Scientist: The surface this nanobody covers takes in the target's N-terminal loop, an exposed strand with the loop leading into it, and one face of a helix. The target is a DUF3194 domain-containing protein from the TACK group, possibly just one domain of it.

Target sequence: METVEDIGLPELTSEQIEELCSVAEEAARKHVLSKVSPKRIESLNISVETEGTKPVTITVDVEVSLSPIMKNFNVEKLADEAVKEAFSSVEKYLRELKCQSEK

Starting nanobody: QVQLVESGGGLVQAGGSLRLACIASGRTANIRVMAWFRQAPGKEREFVAAISSLGDSTYYGESVKGRFTISRDNAKNTVYLQMNRLKPEDTAVYFCAAGNFILGDYSSPEEYPFWGQGTQVTVSS

Backbone model:
């Protein structure tokens, strides 16, 4: 069976997985706050879950509740964007990790 | 959840071309990898191609390398498989799969939680 791996990195350490989760959460939160004022946010819940070590399954869930004054704002789109930003930051972290290991 | 719907299958003469599409809908933001697998009667499911979000990297099974091209249209949440120079041994049901993993074996069907219903491709003589 031919094995096809995502980025060619070795198995991540527990510390690297924790940092990766922190990177994802921070990026998702930053994105939401860049689009809406904290005063308009009634709740913001960001969950980053991981499973396994190779592969590592990462699930990012963003739940946002906004003030009623924001009634025409697309909350679902904002949450989806935040998840995508989280994964963009995860991918950047992995690229930087690969670069460090090659030096 | 994520729903995957394949289209574009059909009957084609050997040497011909066919383009498959897979449309993803639902909670797609966590999808990191989309792939094509195929299964001929009496055989195990075979890896065909995968495309990851990491740099839009593409991966191919040895039996299709150089003939098939996987591509993505993010605006439509659609992944395509362009199949050229088709052979009778390419006859199979083609399945779209999606996963939310990194550092994984793209060729391993066990790592994909989401699957389409499949589309039949038949290559004659």
């Amino acid at each position: 069976m031919e094995t096809v791996e995502d980025i060619g990195l070795p198995e991540l350490t527990s510390e690297q997985i924790e940092e990766l989760c922190s990177v994802a959460e921070e990026a998702a939160r930053k994105h939401v706050l860049s689009k809406v004022s904290p005063k308009r946010i009634e709740s913001l819940n960001i969950s980053v879950e991981t499973e396994g070590t190779k592969p590592v399954t990462i699930t990012v869930d963003v739940e946002v509740s906004l003030s009623p004054i924001m009634k025409n704002f697309n909350v679902e789109k904002l949450a989806d964007e935040a998840v995508k930003e989280a994964f963009s930051s995860v991918e950047k972290y992995l690229r930087e990790l690969k670069c460090q290991s090659e030096k | 959840q994520v729903q995957l719907v394949e289209s574009g299958g059909g009957l084609v003469q050997a040497g011909g071309s066919l383009r498959l599409a897979c449309i993803a809908s639902g909670r797609t933001a966590n999808i990191r990898v989309m792939a094509w697998f195929r299964q001929a009667p009496g055989k195990e499911r075979e890896f065909v191609a995968a495309i990851s979000s990491l740099g839009d990297s593409t991966y191919y099974g040895e039996s299709v390398k150089g003939r098939f091209t996987i591509s993505r249209d993010n605006a439509k949440n659609t992944v395509y498989l362009q199949m050229n120079r088709l052979k009778p041994e390419d006859t199979a049901v083609y399945f779209c799969a999606a996963g939310n993993f990194i550092l994984g074996d793209y060729s391993s069907p066990e790592e994909y939680p989401f699957w389409g219903q499949g589309t039949q491709v038949t290559v004659s003589s």

Colleague: All the structures and binding effects here are computed, with nothing measured. Numbering runs sequentially along each chain, without an antibody scheme. Replacements are always in the binder, and each mutant is built from the working design, the best so far.

Scientist: Does Tyr106Leu, in CDR3, reduce the binder's hold on the target?

Colleague: Yes, the predicted hold is reduced. Tyr106 lies along target Val4, Glu5 and Asp6, pairing backbones with Val4 and hydrogen bonding to Asp6. The leucine mutant has no reliable pose, so I can only infer that the broad ring suits this loop better.

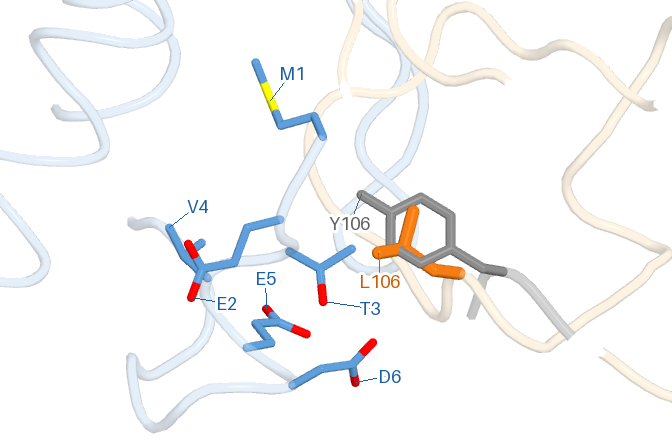
Tyr106Leu beside target Val4, Glu5 and Asp6, with the old side chain gray, the new one orange and target residues blue. Each close-up shows one of several predicted models, with close polar atoms joined by dashes; some don't hold up in repeat predictions, and the text doesn't count them.

Scientist: Describe the change in predicted affinity from Leu103Tyr with Tyr106Ser.

Colleague: Predicted affinity falls. CDR3 gives up the leucine touching target Leu12 and the ring along the N-terminal loop. Either loss could matter, and the mutant's placement is too uncertain to interpret.

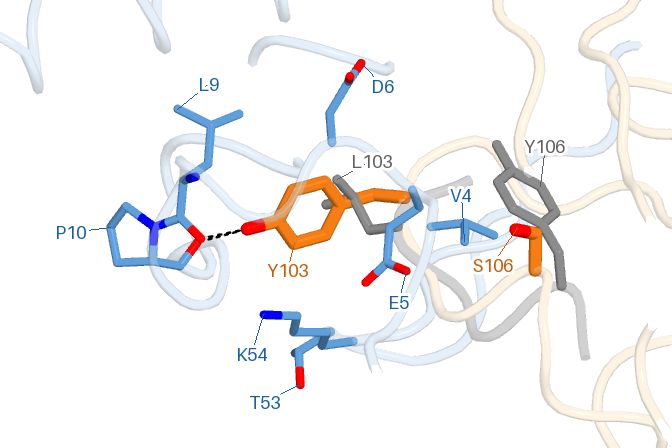
Leu103Tyr and Tyr106Ser near target Val4, Glu5, Asp6 and Leu9.

Scientist: Which binds more tightly, Arg27Tyr or the working design?

Colleague: The working design, by prediction. Arg27 in CDR1 forms a salt bridge with target Asp61, which neutral tyrosine cannot do. A positive charge may suit this acidic area, though the mutant yields no trustworthy pose.

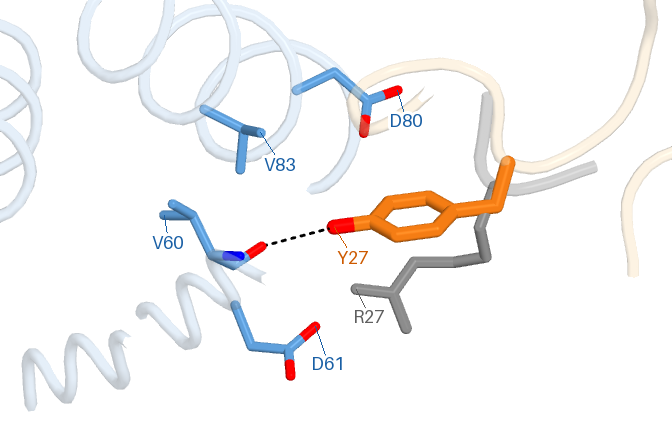
Arg27Tyr near target Asp61 and Asp80.

Scientist: How do Ser53Leu, Leu54Tyr and Leu103Pro together alter the interaction?

Colleague: The modelled interaction is diminished, and the pose becomes uncertain. In CDR2, Ser53 normally hydrogen bonds to target Glu91, while Leu54 touches target Asp6, Ile7 and Glu91. Leucine lacks serine's hydroxyl, tyrosine adds bulk, and proline constrains the CDR3 backbone, but their effects can't be separated.

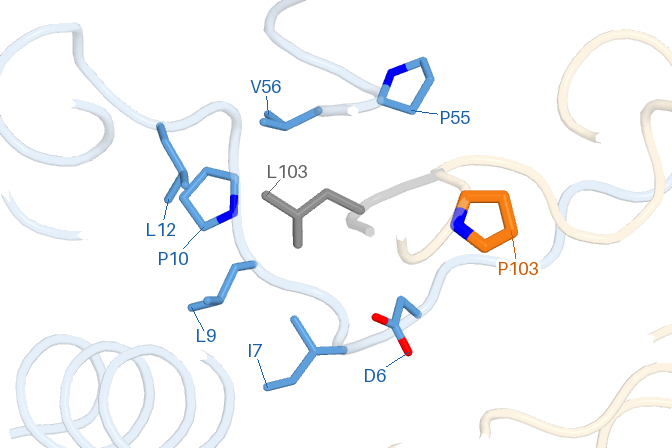
Leu103Pro near target Leu9, Leu12 and Val56, with the mutant laid onto the earlier design's pose.

Scientist: Does Phe101Ile loosen the hold?

Colleague: No, the predicted hold becomes far firmer, and this is now the working design. Both CDR3 side chains rest against target Pro55. Binder Asn100 gains contact with target Thr57, and binder Tyr59 takes over from Tyr106 in hydrogen bonding to target Asp6, while the Arg27 salt bridge disappears. A smaller, branched side chain may let CDR3 settle against the strand, but the contacts don't fully explain so large a gain.

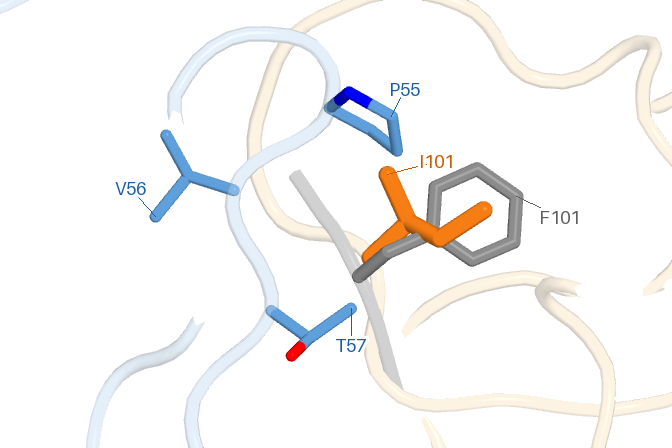
Phe101Ile beside target Pro55, Val56 and Thr57.

Scientist: What happens to affinity with Asp56Leu, Tyr59Arg and Ile102Gln?

Colleague: Predicted affinity falls sharply, with no dependable pose. Binder Asp56 only grazes the target, but Tyr59 bonds to target Asp6, and Ile102 nestles among target Leu20, Val56, Ile58, Phe87 and Leu94. Polar glutamine in that hydrophobic pocket is a plausible cause, though it isn't tested alone.

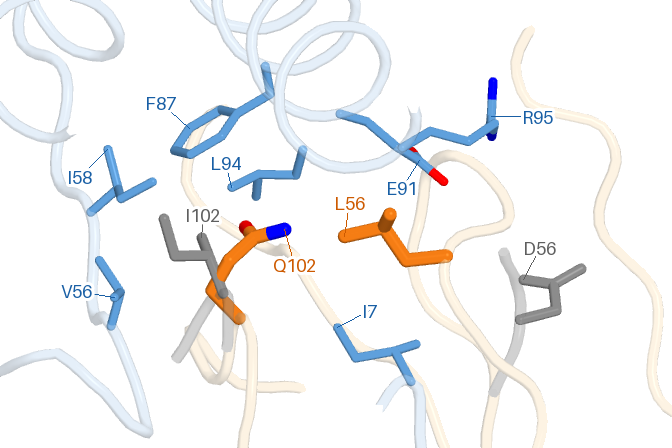
Ile102Gln and Asp56Leu with target Val56, Ile58, Phe87 and Leu94.

Scientist: Compare Arg32Tyr with the working design. Which is tighter?

Colleague: The working design is predicted to be. Tyrosine keeps this CDR1 position against target Phe87 and adds contact with Glu91. Nearby contacts rearrange, however, and binder Tyr59 trades target Asp6 for Ile7, losing its hydrogen bond. The ring may be awkward to accommodate against the helix.

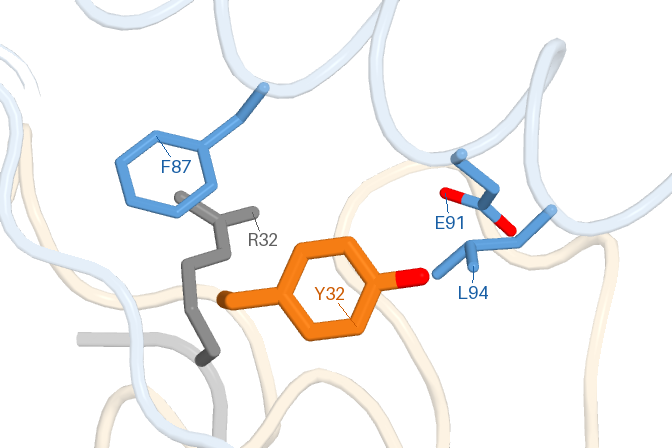
Arg32Tyr beside target Phe87, Glu91 and Leu94.

Scientist: State how Leu54Phe, Ile101Tyr and Glu111Tyr affect the interaction.

Colleague: It is diminished in the prediction. Phe54 swaps target Leu94 for Arg95, Tyr101 moves from target Pro55 to Thr57, and Tyr111 stays against Pro55. Binder Asn100 loses a hydrogen bond to the backbone of target Ile58, and Tyr59 again leaves target Asp6. Restoring a ring at 101 may undo the earlier gain, though all three replacements are suspects.

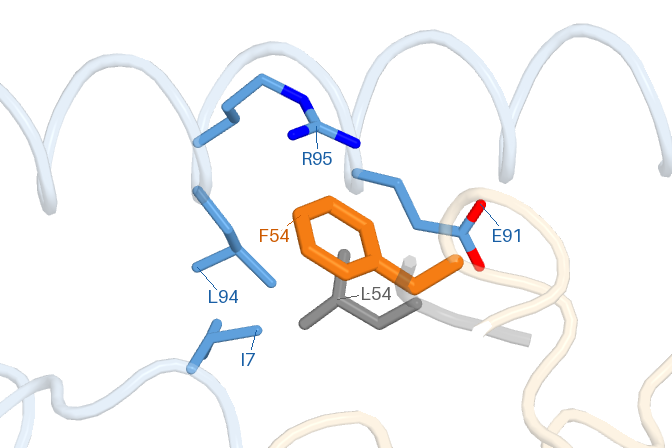
Leu54Phe beside target Ile7, Glu91, Leu94 and Arg95.

Scientist: Does Asn30Thr weaken the hold?

Colleague: Yes, the computed hold is greatly reduced, and no pose is convincing. Asn30 in CDR1 touches target Thr59 and Phe87 and hydrogen bonds to the backbone of Val60. Threonine is polar too, but shorter and branched, so it probably cannot reach the strand in the same way.

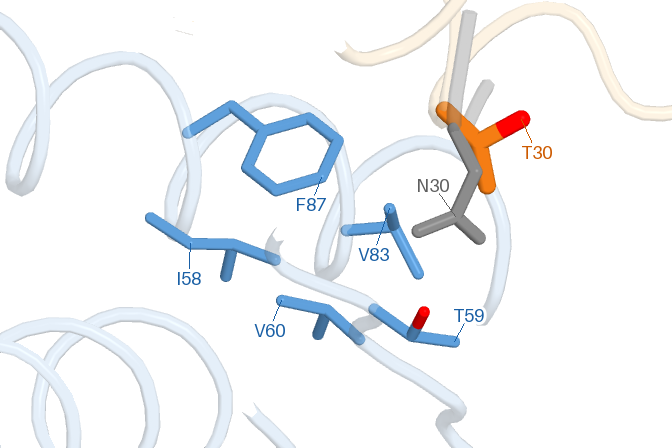
Asn30Thr near target Thr59, Val60 and Phe87.

Scientist: How does affinity respond to Asp105Tyr?

Colleague: Predicted affinity drops. In CDR3, Asp105 only brushes target Pro55, whereas tyrosine reaches target Thr3 and Lys54. But binder Ile101 loses target Pro55, Ile102 loses target Leu20, and Tyr59 loses its hydrogen bond. The new contacts seem to come at the expense of better ones.

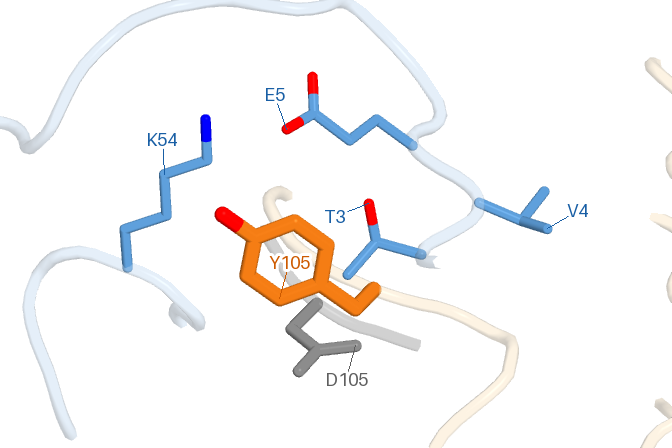
Asp105Tyr beside target Thr3 and Lys54.

Scientist: Take Leu54Phe, Gly55Gln and Leu103Thr together. Is the mutant or the working design tighter?

Colleague: The mutant is predicted to be, and it becomes the working design. Phe54 leaves target Ile7 and lies along the helix at Glu91, Leu94, Arg95 and Lys98. Gln55 hydrogen bonds to that lysine, where glycine had little contact. Thr103 trades target Leu9 for Val56, keeping Leu12 and the backbone pairing with Val56. Fuller coverage of the helix may help, but Leu54Phe also appears in a losing mutant, so the credit belongs to the set.

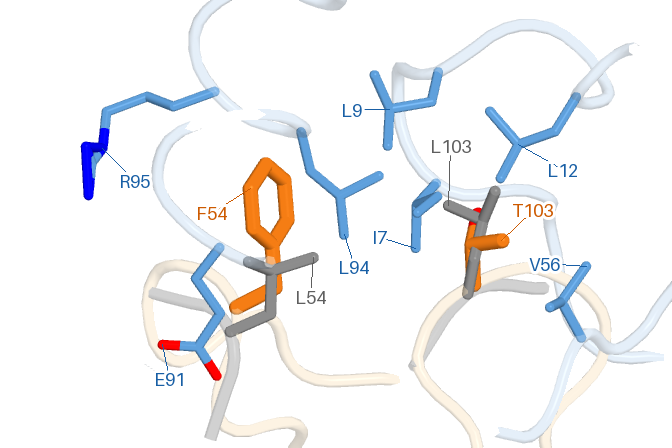
Leu54Phe and Leu103Thr with target Leu12, Val56, Glu91, Leu94 and Arg95.

Scientist: What does Phe54His do to the interaction?

Colleague: The predicted interaction is weakened. Histidine adds a hydrogen bond to target Arg95 but loses Leu94 and Lys98, and binder Gln55 loses its bond to that lysine. This stretch of helix seems to prefer a hydrophobic ring to a smaller, polar one.

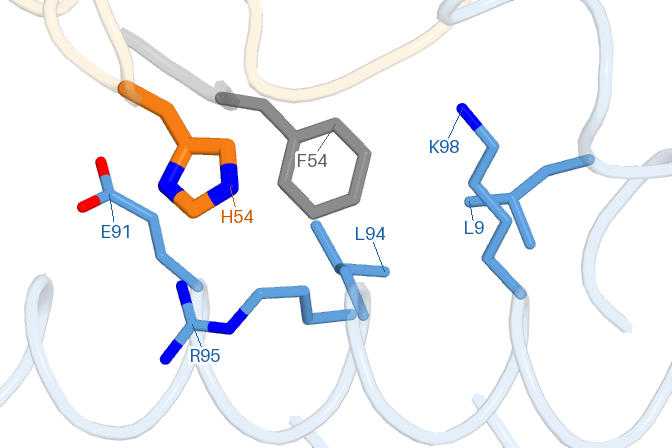
Phe54His beside target Glu91, Leu94, Arg95 and Lys98.

Scientist: Do Phe54Glu, Gly104Ser and Glu111Lys reduce the hold?

Colleague: Yes, the modelled hold is far weaker. Glu54 gives up the ring's helix contacts and brings a negative charge close to target Glu91. Ser104, like glycine, only skims target Lys54 and Pro55, and Lys111 still touches Pro55. Binder Thr103 also loses its backbone pairing with target Val56, though it gains another hydrogen bond there. Repulsion is a likely contributor, but it isn't isolated.

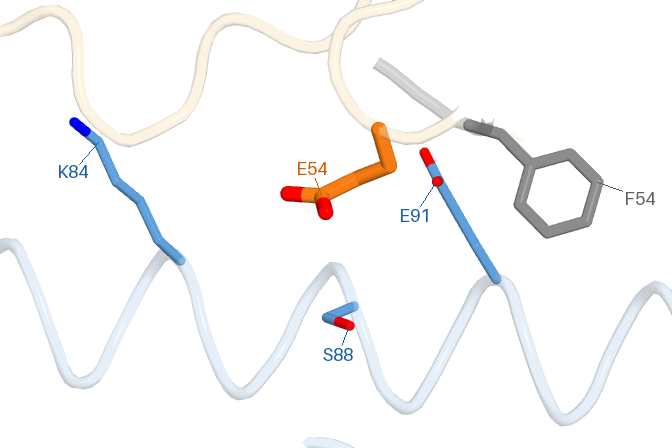
Phe54Glu near target Lys84, Ser88 and Glu91, with the old binder laid onto the new pose.

Scientist: Describe the change in affinity from Arg32Ile with Ile102Val.

Colleague: Predicted affinity rises, and both are carried forward. Ile32 keeps target Phe87 while giving up the salt bridge that Arg32 makes with Glu91 in the preceding design. Val102 retains target Val56, Ile58 and Leu94 and adds Phe87 and Val90, which binder Phe54 now reaches too. Binder Ser53 and Gln55 each lose a hydrogen bond. I infer that a closer hydrophobic fit outweighs these polar losses, without knowing which replacement matters more.

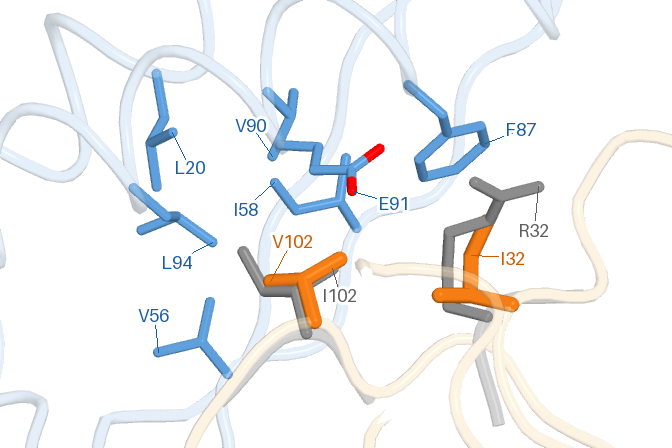
Ile102Val and Arg32Ile among target Val56, Ile58, Phe87, Val90 and Leu94.

Scientist: Which binds more tightly, Asn100Phe with Gly104Ser or the working design?

Colleague: The working design, by a wide predicted margin. Asn100's side chain hydrogen bonds to target Thr59 and the backbone of Ile58. Phenylalanine keeps the backbone pairing with Ile58 and touches Thr59, but can make neither side-chain bond. Ser104 touches target Asp6, and binder Val102 loses target Phe87 and Val90. The missing bonds may explain it, although Gly104Ser is in an earlier heavy loss too.

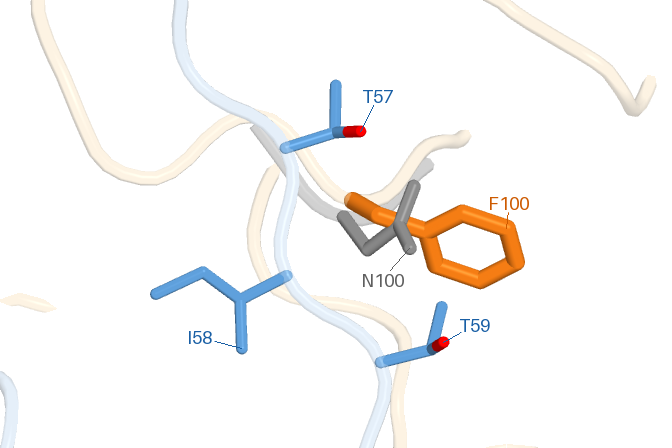
Asn100Phe beside target Thr57, Ile58 and Thr59.

Scientist: How do Arg27Trp, Ile32Val and Asp105Gly alter the interaction?

Colleague: The computed interaction is greatly diminished. In the working design, Arg27 forms a salt bridge with target Asp80, while tryptophan finds no lasting contact. Asp105 touches target Thr3 and bonds to the backbone of Val4, and glycine loses both. Val32 still meets target Phe87, but binder Phe54 slips off target Val90 and Leu94. Several anchors go together, so I can't single one out.

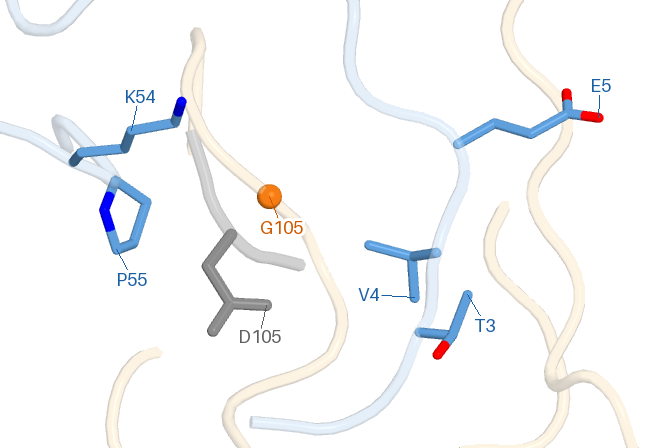
Asp105Gly near target Thr3, Val4 and Pro55.

Scientist: Which design is best overall?

Colleague: The one carrying Arg32Ile, Leu54Phe, Gly55Gln, Phe101Ile, Ile102Val and Leu103Thr. It is predicted to bind far better than the start, with a confidently modelled interface.

Its sequence: QVQLVESGGGLVQAGGSLRLACIASGRTANIIVMAWFRQAPGKEREFVAAISSFQDSTYYGESVKGRFTISRDNAKNTVYLQMNRLKPEDTAVYFCAAGNIVTGDYSSPEEYPFWGQGTQVTVSS

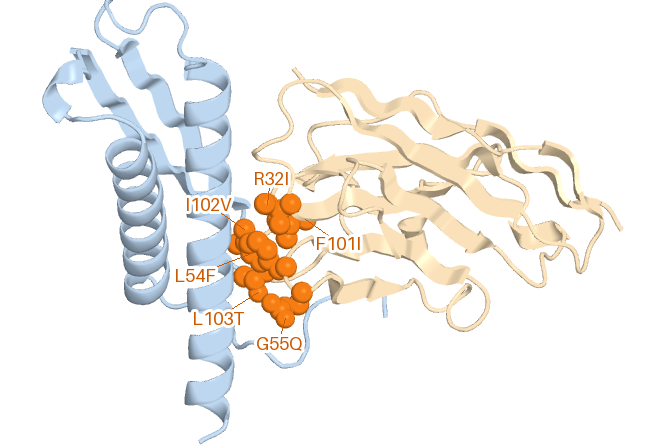
The whole final complex, with the target pale blue, the binder pale orange and side chains that differ from the start as orange spheres.

Scientist: So what does this target want from a binder?

Colleague: The predictions favor a hydrophobic center held in place by hydrogen bonds. Binder Ile32, Phe54 and Val102 gather around target Phe87, with the latter two also covering Val90 and Leu94, while compact Ile101 rests against target Pro55. CDR3 pairs backbones with target Val56 and Ile58, and the amides of binder Asn30 and Asn100 bond to the same strand. Around the edge, the favored residues are Arg27 near target Asp80, Gln55 near target Glu91, and Asp105 and Tyr106 along the N-terminal loop.

The clearest things to avoid, from single replacements, are threonine at binder position 30, histidine at 54, leucine at 106, and aromatic rings at 27, 32, 101 or 105. With less certainty, the combined mutants argue against an acid at 54, a polar side chain at 102, and giving up Asn100 or Gly104.